Researcher: The target is a D-fructose-6-phosphate amidotransferase from Chloroflexota, possibly just one domain: MSAYVIAFMQITDHEKYETYKAQVPETIALYDGEYLARGGDIETIEGDFLPERGILLKFPTLKRAKEWISSEEYKEPKKIRHNSAISNVILLDGI

The starting binder is a nanobody, numbered sequentially along its chain: QVQLQESGGGLVQAGGSLRLSCAASGSISSLVAVGWYRQAPGKQRELVAHSTNLGGTHYADSVKGRFTISRDNAKNTVYLQMNSLKPEDTAVYYCNALERVSEYTFEKYWGQGTQVTVSS

The predicted pose of the binder on its target:
């Protein structure tokens, strides 16, 4: 059963965030994740939510996604993201 | 392009040990990571262990304390030492390599697999 990580960002420090963008793809690949969407244009269809940047990741299992989220390899990129963006990140169990 | 060739699989009694080897066609020290996955019949392929080029290792919970991943950079070879084997470890074991091909993109390479069968 695949799992999905959905993240929406409001970038507060663009220079630091570029560092995050450079480091995080390797950590995702290491944990068998793949990008399904990465920073494409966002259109609000309904409601007031309009984030600056959206990310959709697919992992082979919920377990593998959780391993990435708590991994040593993601630890420092995660700190950079926390210091450079306001993020909402959720994990969805798939079918 | 990295080519991977596994060896060392076979039939072993429960409680026994095996060492798997994976020979790579190029330098493994320049790869982001090397690792072992396994697939039992009717199951999805799952991670067993990985070793990163920065010295980190990660193991599936089901094998922690029993399996050890290692590498010999001079021989471009990755090993999986499997101790205290259980029937549940029966699977085809695949060597895997992760290569950075550009600043933002990566490729995965797989061996053909080696069968490990653990009899009770």
């Amino acid at each position: 059963m695949s799992a999905y990580v959905i993240a929406f960002m409001q970038i507060t420090d663009h220079e630091k965030y570029e560092t995050y963008k450079a480091q995080v793809p390797e950590t995702i690949a290491l944990y068998d994740g793949e990008y399904l969407a990465r920073g494409g244009d966002i259109e609000t269809i309904e409601g007031d939510f309009l984030p600056e940047r959206g990310i959709l990741l697919k992992f082979p299992t919920l377990k593998r996604a959780k391993e990435w989220i708590s991994s040593e390899e993601y630890k420092e990129p995660k700190k950079i993201r926390h210091n450079s963006a306001i993020s909402n990140v959720i994990l969805l169990d798939g079918i | 392009q990295v080519q991977l060739q596994e060896s060392g699989g076979g039939l072993v009694q429960a409680g026994g040990s095996l060492r798997l080897s994976c020979a790579a066609s190029g330098s493994i020290s320049s790869l982001v990571a090397v690792g072992w996955y396994r697939q039992a019949p009717g199951k999805q392929r799952e991670l067993v262990a990985h070793s990163t080029n920065l010295g980190g290792t990660h193991y599936a919970d089901s094998v922690k304390g029993r399996f050890t991943i290692s590498r010999d950079n001079a021989k471009n070879t990755v090993y999986l030492q499997m101790n205290s084997l259980k029937p549940e470890d029966t699977a085809v074991y695949y060597c895997n390599a992760l290569e950075r091909v550009s600043e933002y993109t990566f490729e995965k390479y797989w061996g053909q697999g080696t069968q490990v069968t653990v009899s009770s």

How does it sit?

Modeller: The structures and outcomes here are all computed, not observed. The binder's CDR loops lie mainly against the target's helical stretch from Pro25 to Tyr31. Binder Arg100 and Lys108 form salt bridges with target Glu26 and Asp32, while framework Tyr37 and Leu47 meet target Asp32 and Arg64.

Researcher: Binder His50, in CDR2, rests against target Leu30 and Tyr31. What is your verdict on histidine 50 to valine?

Modeller: A large hindrance to predicted binding. Valine keeps no steady contact, probably because it is too short. Binder contacts with target Arg64 and Glu67 also go, though others form with Leu30 and Glu73.

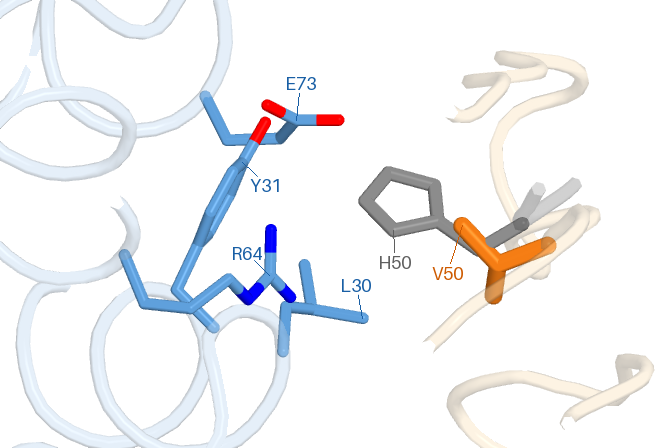
Histidine 50 to valine near Leu30, Tyr31, Arg64 and Glu73, with the old side chain gray, the new orange and the target blue. Here and below, any dashes link polar atoms that lie close in one sampled model; the text follows the consensus of the predictions, so the two can differ.

Researcher: In CDR3, binder Lys108 pairs with target Asp32. Is the lysine 108 to isoleucine variant going to bind worse?

Modeller: Yes, far worse in prediction. No reliable pose emerges, so the contacts are unknown, but isoleucine cannot replace the charge pairing.

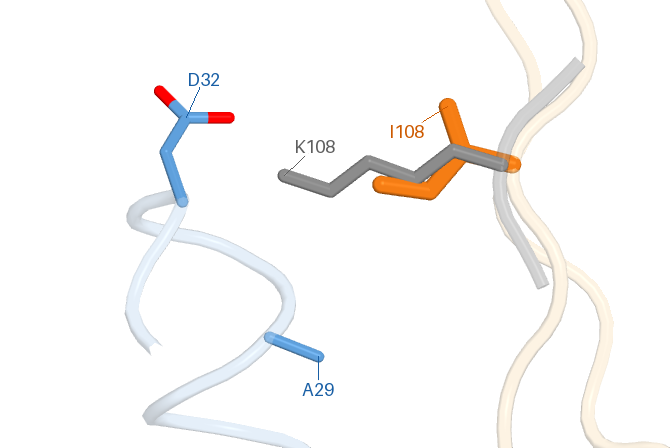
Lysine 108 to isoleucine, with target Ala29 and Asp32.

Researcher: CDR2's His58 lies against target Tyr31 and Glu67. Does histidine 58 to arginine bind better or worse than the running best?

Modeller: Worse, as modelled. Arginine keeps Tyr31 but loses Glu67 and brings its positive charge near target Arg64, which likely repels it.

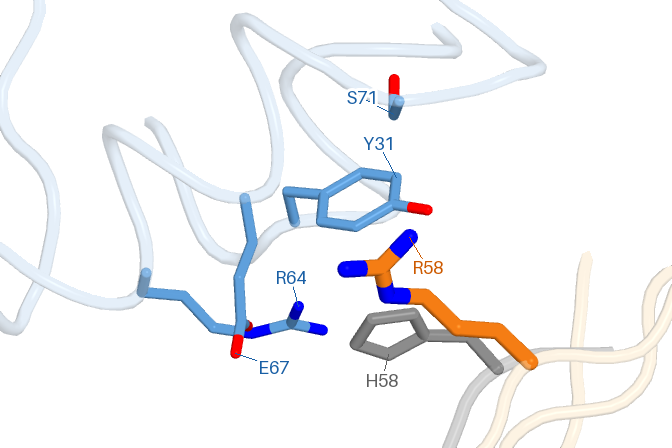
Histidine 58 to arginine, with target Tyr31, Arg64, Glu67 and Ser71.

Researcher: Back to His50, on target Leu30 and Tyr31. Evaluate the effect of histidine 50 to lysine.

Modeller: Predicted affinity decreases. Lysine hydrogen-bonds to the backbone of target Leu30 and pairs with Asp32, but it also approaches Arg64. Repulsion and lost ring packing may outweigh the new bonds.

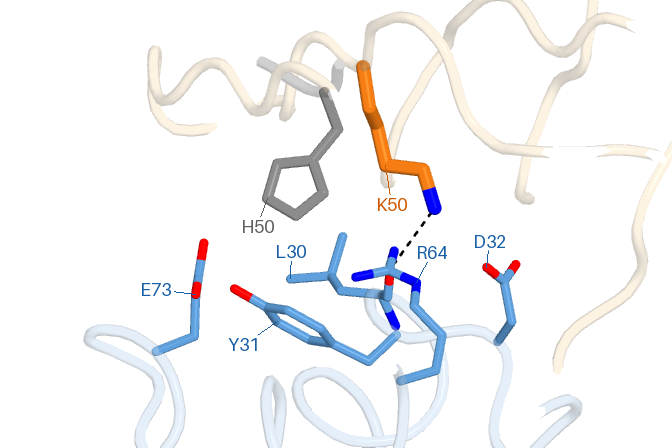
Histidine 50 to lysine, with target Leu30, Tyr31, Asp32, Arg64 and Glu73.

Researcher: CDR3's Tyr104 only grazes target Lys21, Ala22, Pro25 and Arg38. Does tyrosine 104 to threonine leave binding unchanged?

Modeller: Yes, about unchanged in prediction. Threonine brushes Pro25 and Arg38, and such light contacts probably contribute little. The running best keeps tyrosine.

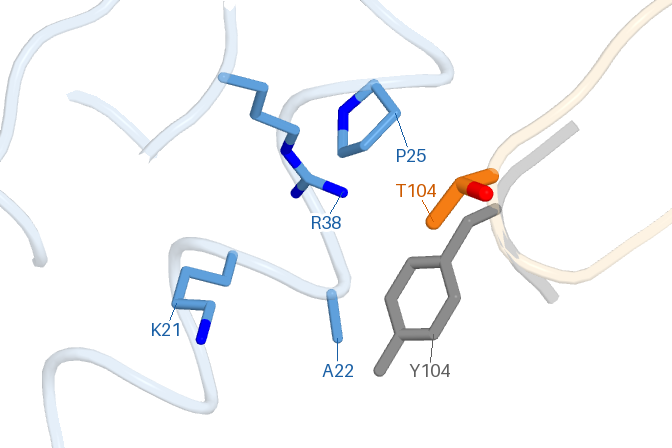
Tyrosine 104 to threonine, with target Lys21, Ala22, Pro25 and Arg38.

Researcher: Does histidine 50 to leucine, replacing that ring on target Leu30 and Tyr31, disrupt association?

Modeller: Yes, predicted association weakens. Leucine hardly reaches Leu30, and binder Thr52 loses its own contact there. All three replacements lose the Tyr31 contact, suggesting that histidine's flat shape matters more than hydrophobicity.

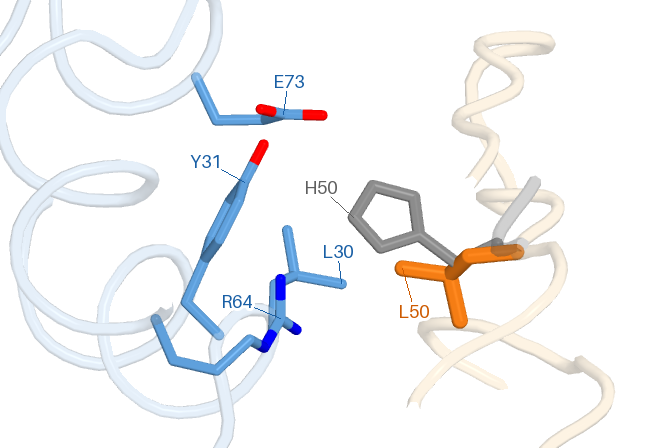
Histidine 50 to leucine, with target Leu30, Tyr31, Arg64 and Glu73.

Researcher: CDR3's Phe106 covers target Pro25, Glu26 and Ala29. Is phenylalanine 106 to leucine a help, a hindrance or neither?

Modeller: A predicted hindrance. Leucine touches the same residues, and polar bonds even appear elsewhere, so the contacts don't explain it. Perhaps the broader ring covers the helix better.

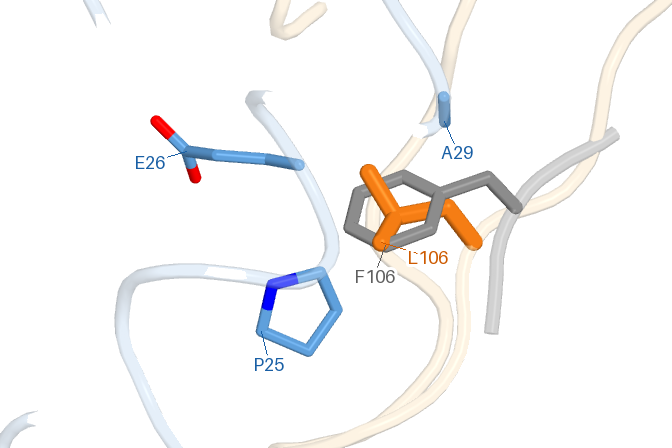
Phenylalanine 106 to leucine, with target Pro25, Glu26 and Ala29.

Researcher: CDR2's Gly56 has no stable contact with the target. Will the glycine 56 to serine variant bind worse?

Modeller: No, it is predicted to bind better, and it becomes the running best. Serine hydrogen-bonds to target Glu73, and binder Thr52 now rests against that glutamate too. A small hydroxyl donor seems well suited to the carboxylate.

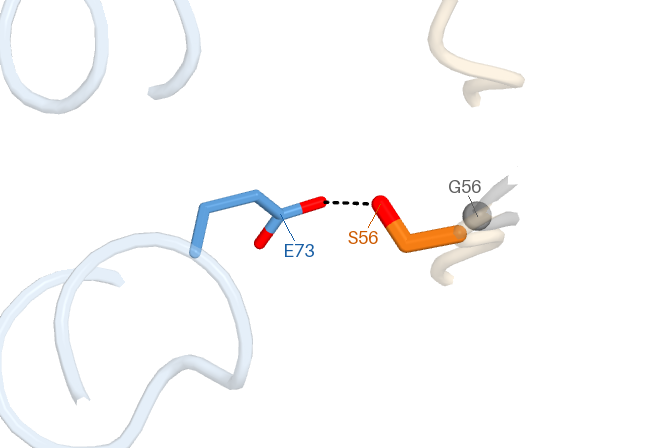
Glycine 56 to serine, with target Glu73.

Researcher: With Ser56 in place, binder Tyr104 leans on target Arg38. Tell me whether tyrosine 104 to serine binds better or worse.

Modeller: Neither; predicted binding looks about equal. Serine settles against target Pro25 instead, suggesting the Arg38 contact is dispensable. The mutation is not kept.

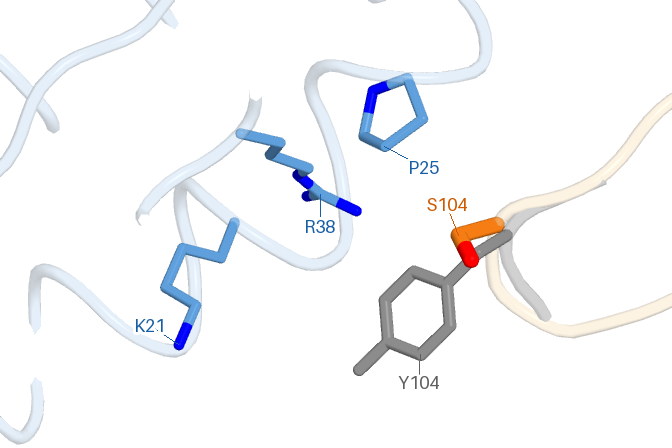
Tyrosine 104 to serine, with target Lys21, Pro25 and Arg38.

Researcher: CDR2's Thr52 touches target Leu30 and Glu73. How does threonine 52 to aspartate affect affinity?

Modeller: Predicted affinity falls sharply. Aspartate loses that packing and sets a negative charge beside Glu73, and the hydrogen bond from binder Ser56 disappears. Repulsion between the carboxylates is the likely cause.

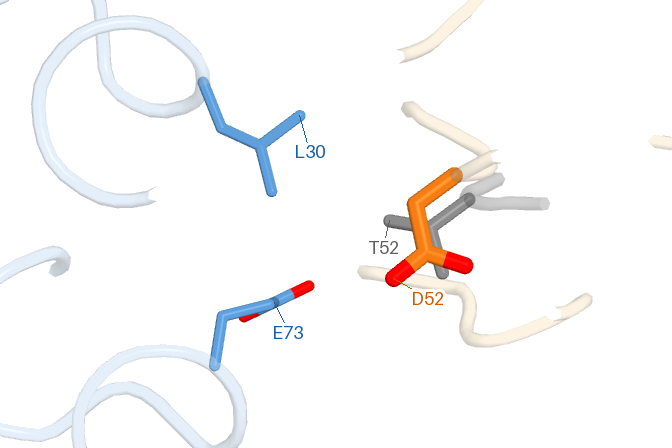
Threonine 52 to aspartate, with target Leu30 and Glu73.

Researcher: CDR3's Arg100 forms a salt bridge with target Glu26. Does arginine 100 to leucine leave binding unchanged?

Modeller: No, computed binding goes down a long way. Leucine finds no lasting contact, and losing the charged partner for Glu26 is probably costly.

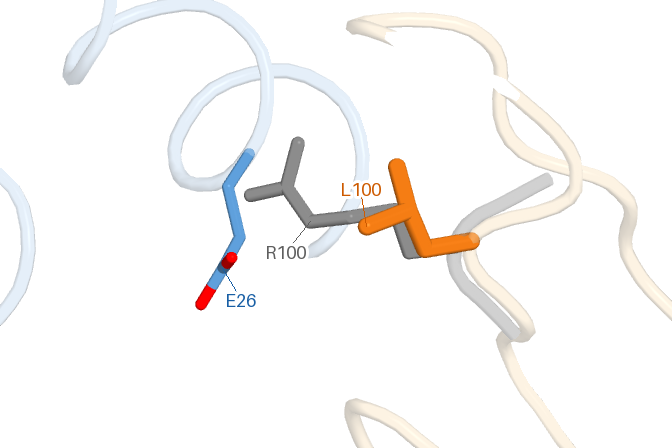
Arginine 100 to leucine, with target Glu26.

Researcher: Binder His58 still sits on target Tyr31 and Glu67. Does histidine 58 to tyrosine disrupt association?

Modeller: Yes, severely, according to the prediction. Tyrosine keeps both contacts and adds a hydrogen bond to Glu67, so the contacts offer no explanation. Both replacements here are larger than histidine, so space may be limited.

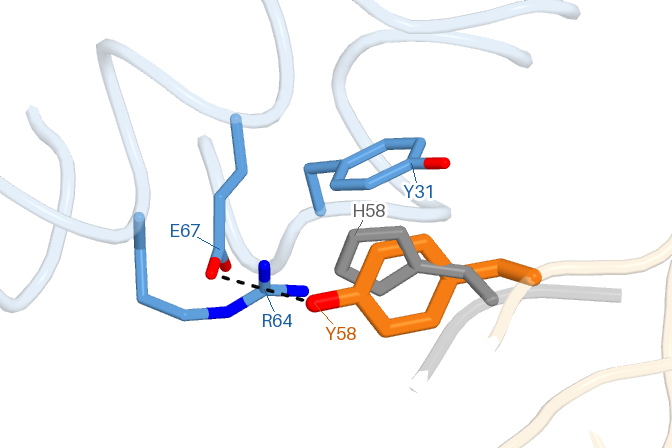
Histidine 58 to tyrosine, with target Tyr31, Arg64 and Glu67.

Researcher: What is your verdict on tyrosine 104 to valine, replacing the ring against target Arg38?

Modeller: Neither help nor hindrance to predicted binding, so tyrosine stays. Valine contacts target Pro25 and Arg38. With threonine and serine also neutral, this position appears tolerant.

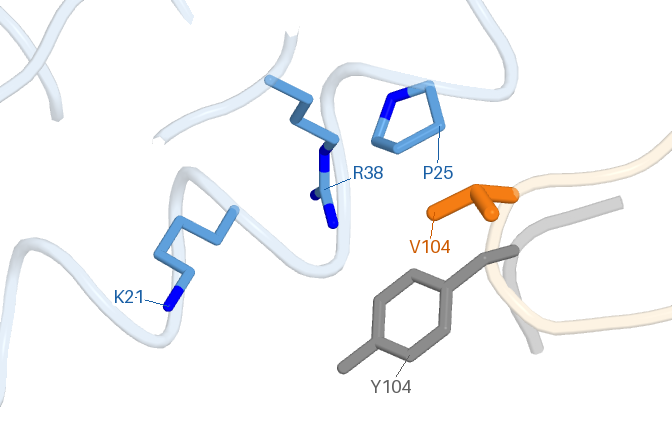
Tyrosine 104 to valine, with target Lys21, Pro25 and Arg38.

Researcher: Is arginine 100 to glycine, removing the side chain paired with target Glu26, going to bind worse?

Modeller: Yes, worse in the model, though less so than leucine. Glycine makes no steady contact. Both lose the salt bridge, and the contacts don't clearly explain why glycine costs less.

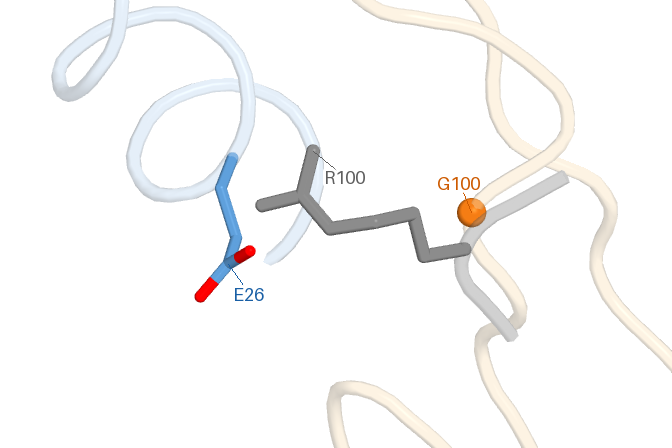
Arginine 100 to glycine, with target Glu26.

Researcher: In CDR1, binder Val32 presses against target Glu26. Tell me whether valine 32 to leucine binds better or worse.

Modeller: Much worse, by prediction. Leucine still touches Glu26, so no lost contact accounts for it. The longer side chain may crowd the interface or reshape the loop.

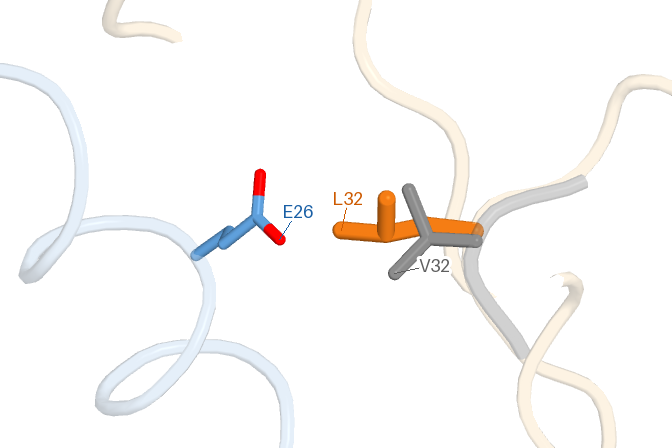
Valine 32 to leucine, with target Glu26.

Researcher: Evaluate arginine 100 to tryptophan, again at the salt bridge with target Glu26.

Modeller: Predicted affinity drops steeply, and the binder has no dependable pose to inspect. Small, aliphatic and aromatic replacements all fare worse here, which points to the value of arginine's charge.

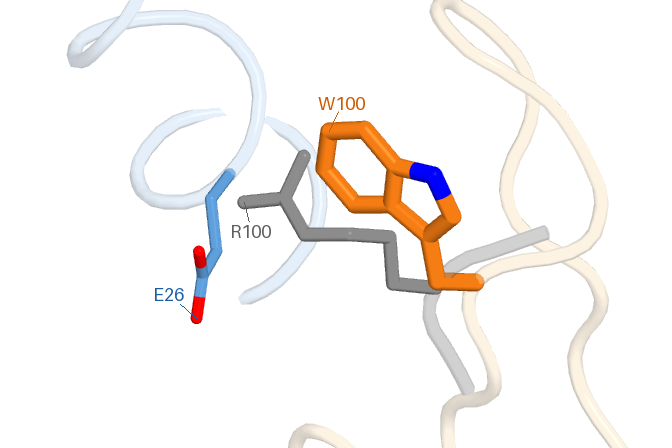
Arginine 100 to tryptophan, with target Glu26.

Researcher: CDR2's Leu54 makes no consistent contact with the target. Does leucine 54 to lysine leave binding unchanged?

Modeller: No, predicted binding goes up, making this the running best. Lysine forms a salt bridge with target Glu26, alongside the one from binder Arg100. Its long, flexible side chain apparently brings a complementary charge within reach.

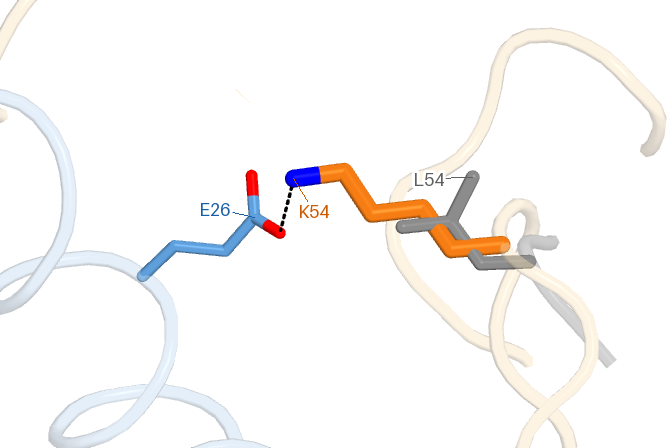
Leucine 54 to lysine, with target Glu26.

Researcher: Which design is best overall?

Modeller: The one carrying glycine 56 to serine and leucine 54 to lysine: QVQLQESGGGLVQAGGSLRLSCAASGSISSLVAVGWYRQAPGKQRELVAHSTNKGSTHYADSVKGRFTISRDNAKNTVYLQMNSLKPEDTAVYYCNALERVSEYTFEKYWGQGTQVTVSS

It is predicted to bind far better than the start, with a confidently modelled interface in which binder His50 also hydrogen-bonds to target Glu73.

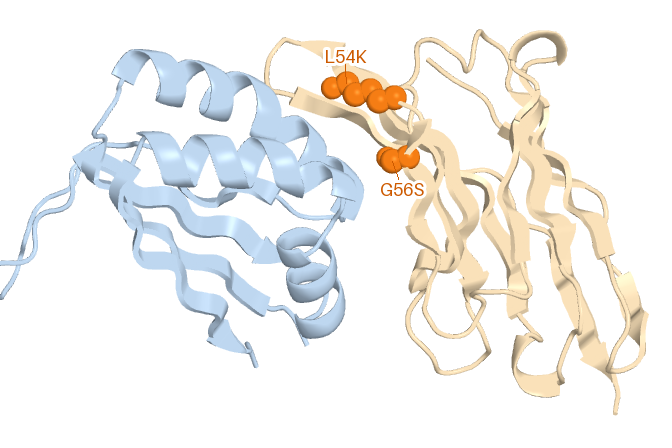
The final complex, with the target pale blue, the binder pale orange and the mutated side chains as orange spheres.

Researcher: What does this target want from a binder?

Modeller: The predictions favor partners for its acidic residues: binder Arg100 and Lys54 for target Glu26, Lys108 for Asp32, and the small hydroxyl of Ser56 for Glu73. Both improvements come from CDR2 positions that had no steady contact.

They also favor keeping the existing packing: binder His50 and His58 on target Tyr31, Thr52 on Leu30, Phe106 across Pro25 to Ala29, and compact Val32 against Glu26. Binder position 104 tolerates smaller side chains.

They argue against removing the salt bridges, enlarging binder positions 32 or 58, and placing negative charge by target Glu73 or positive charge by target Arg64.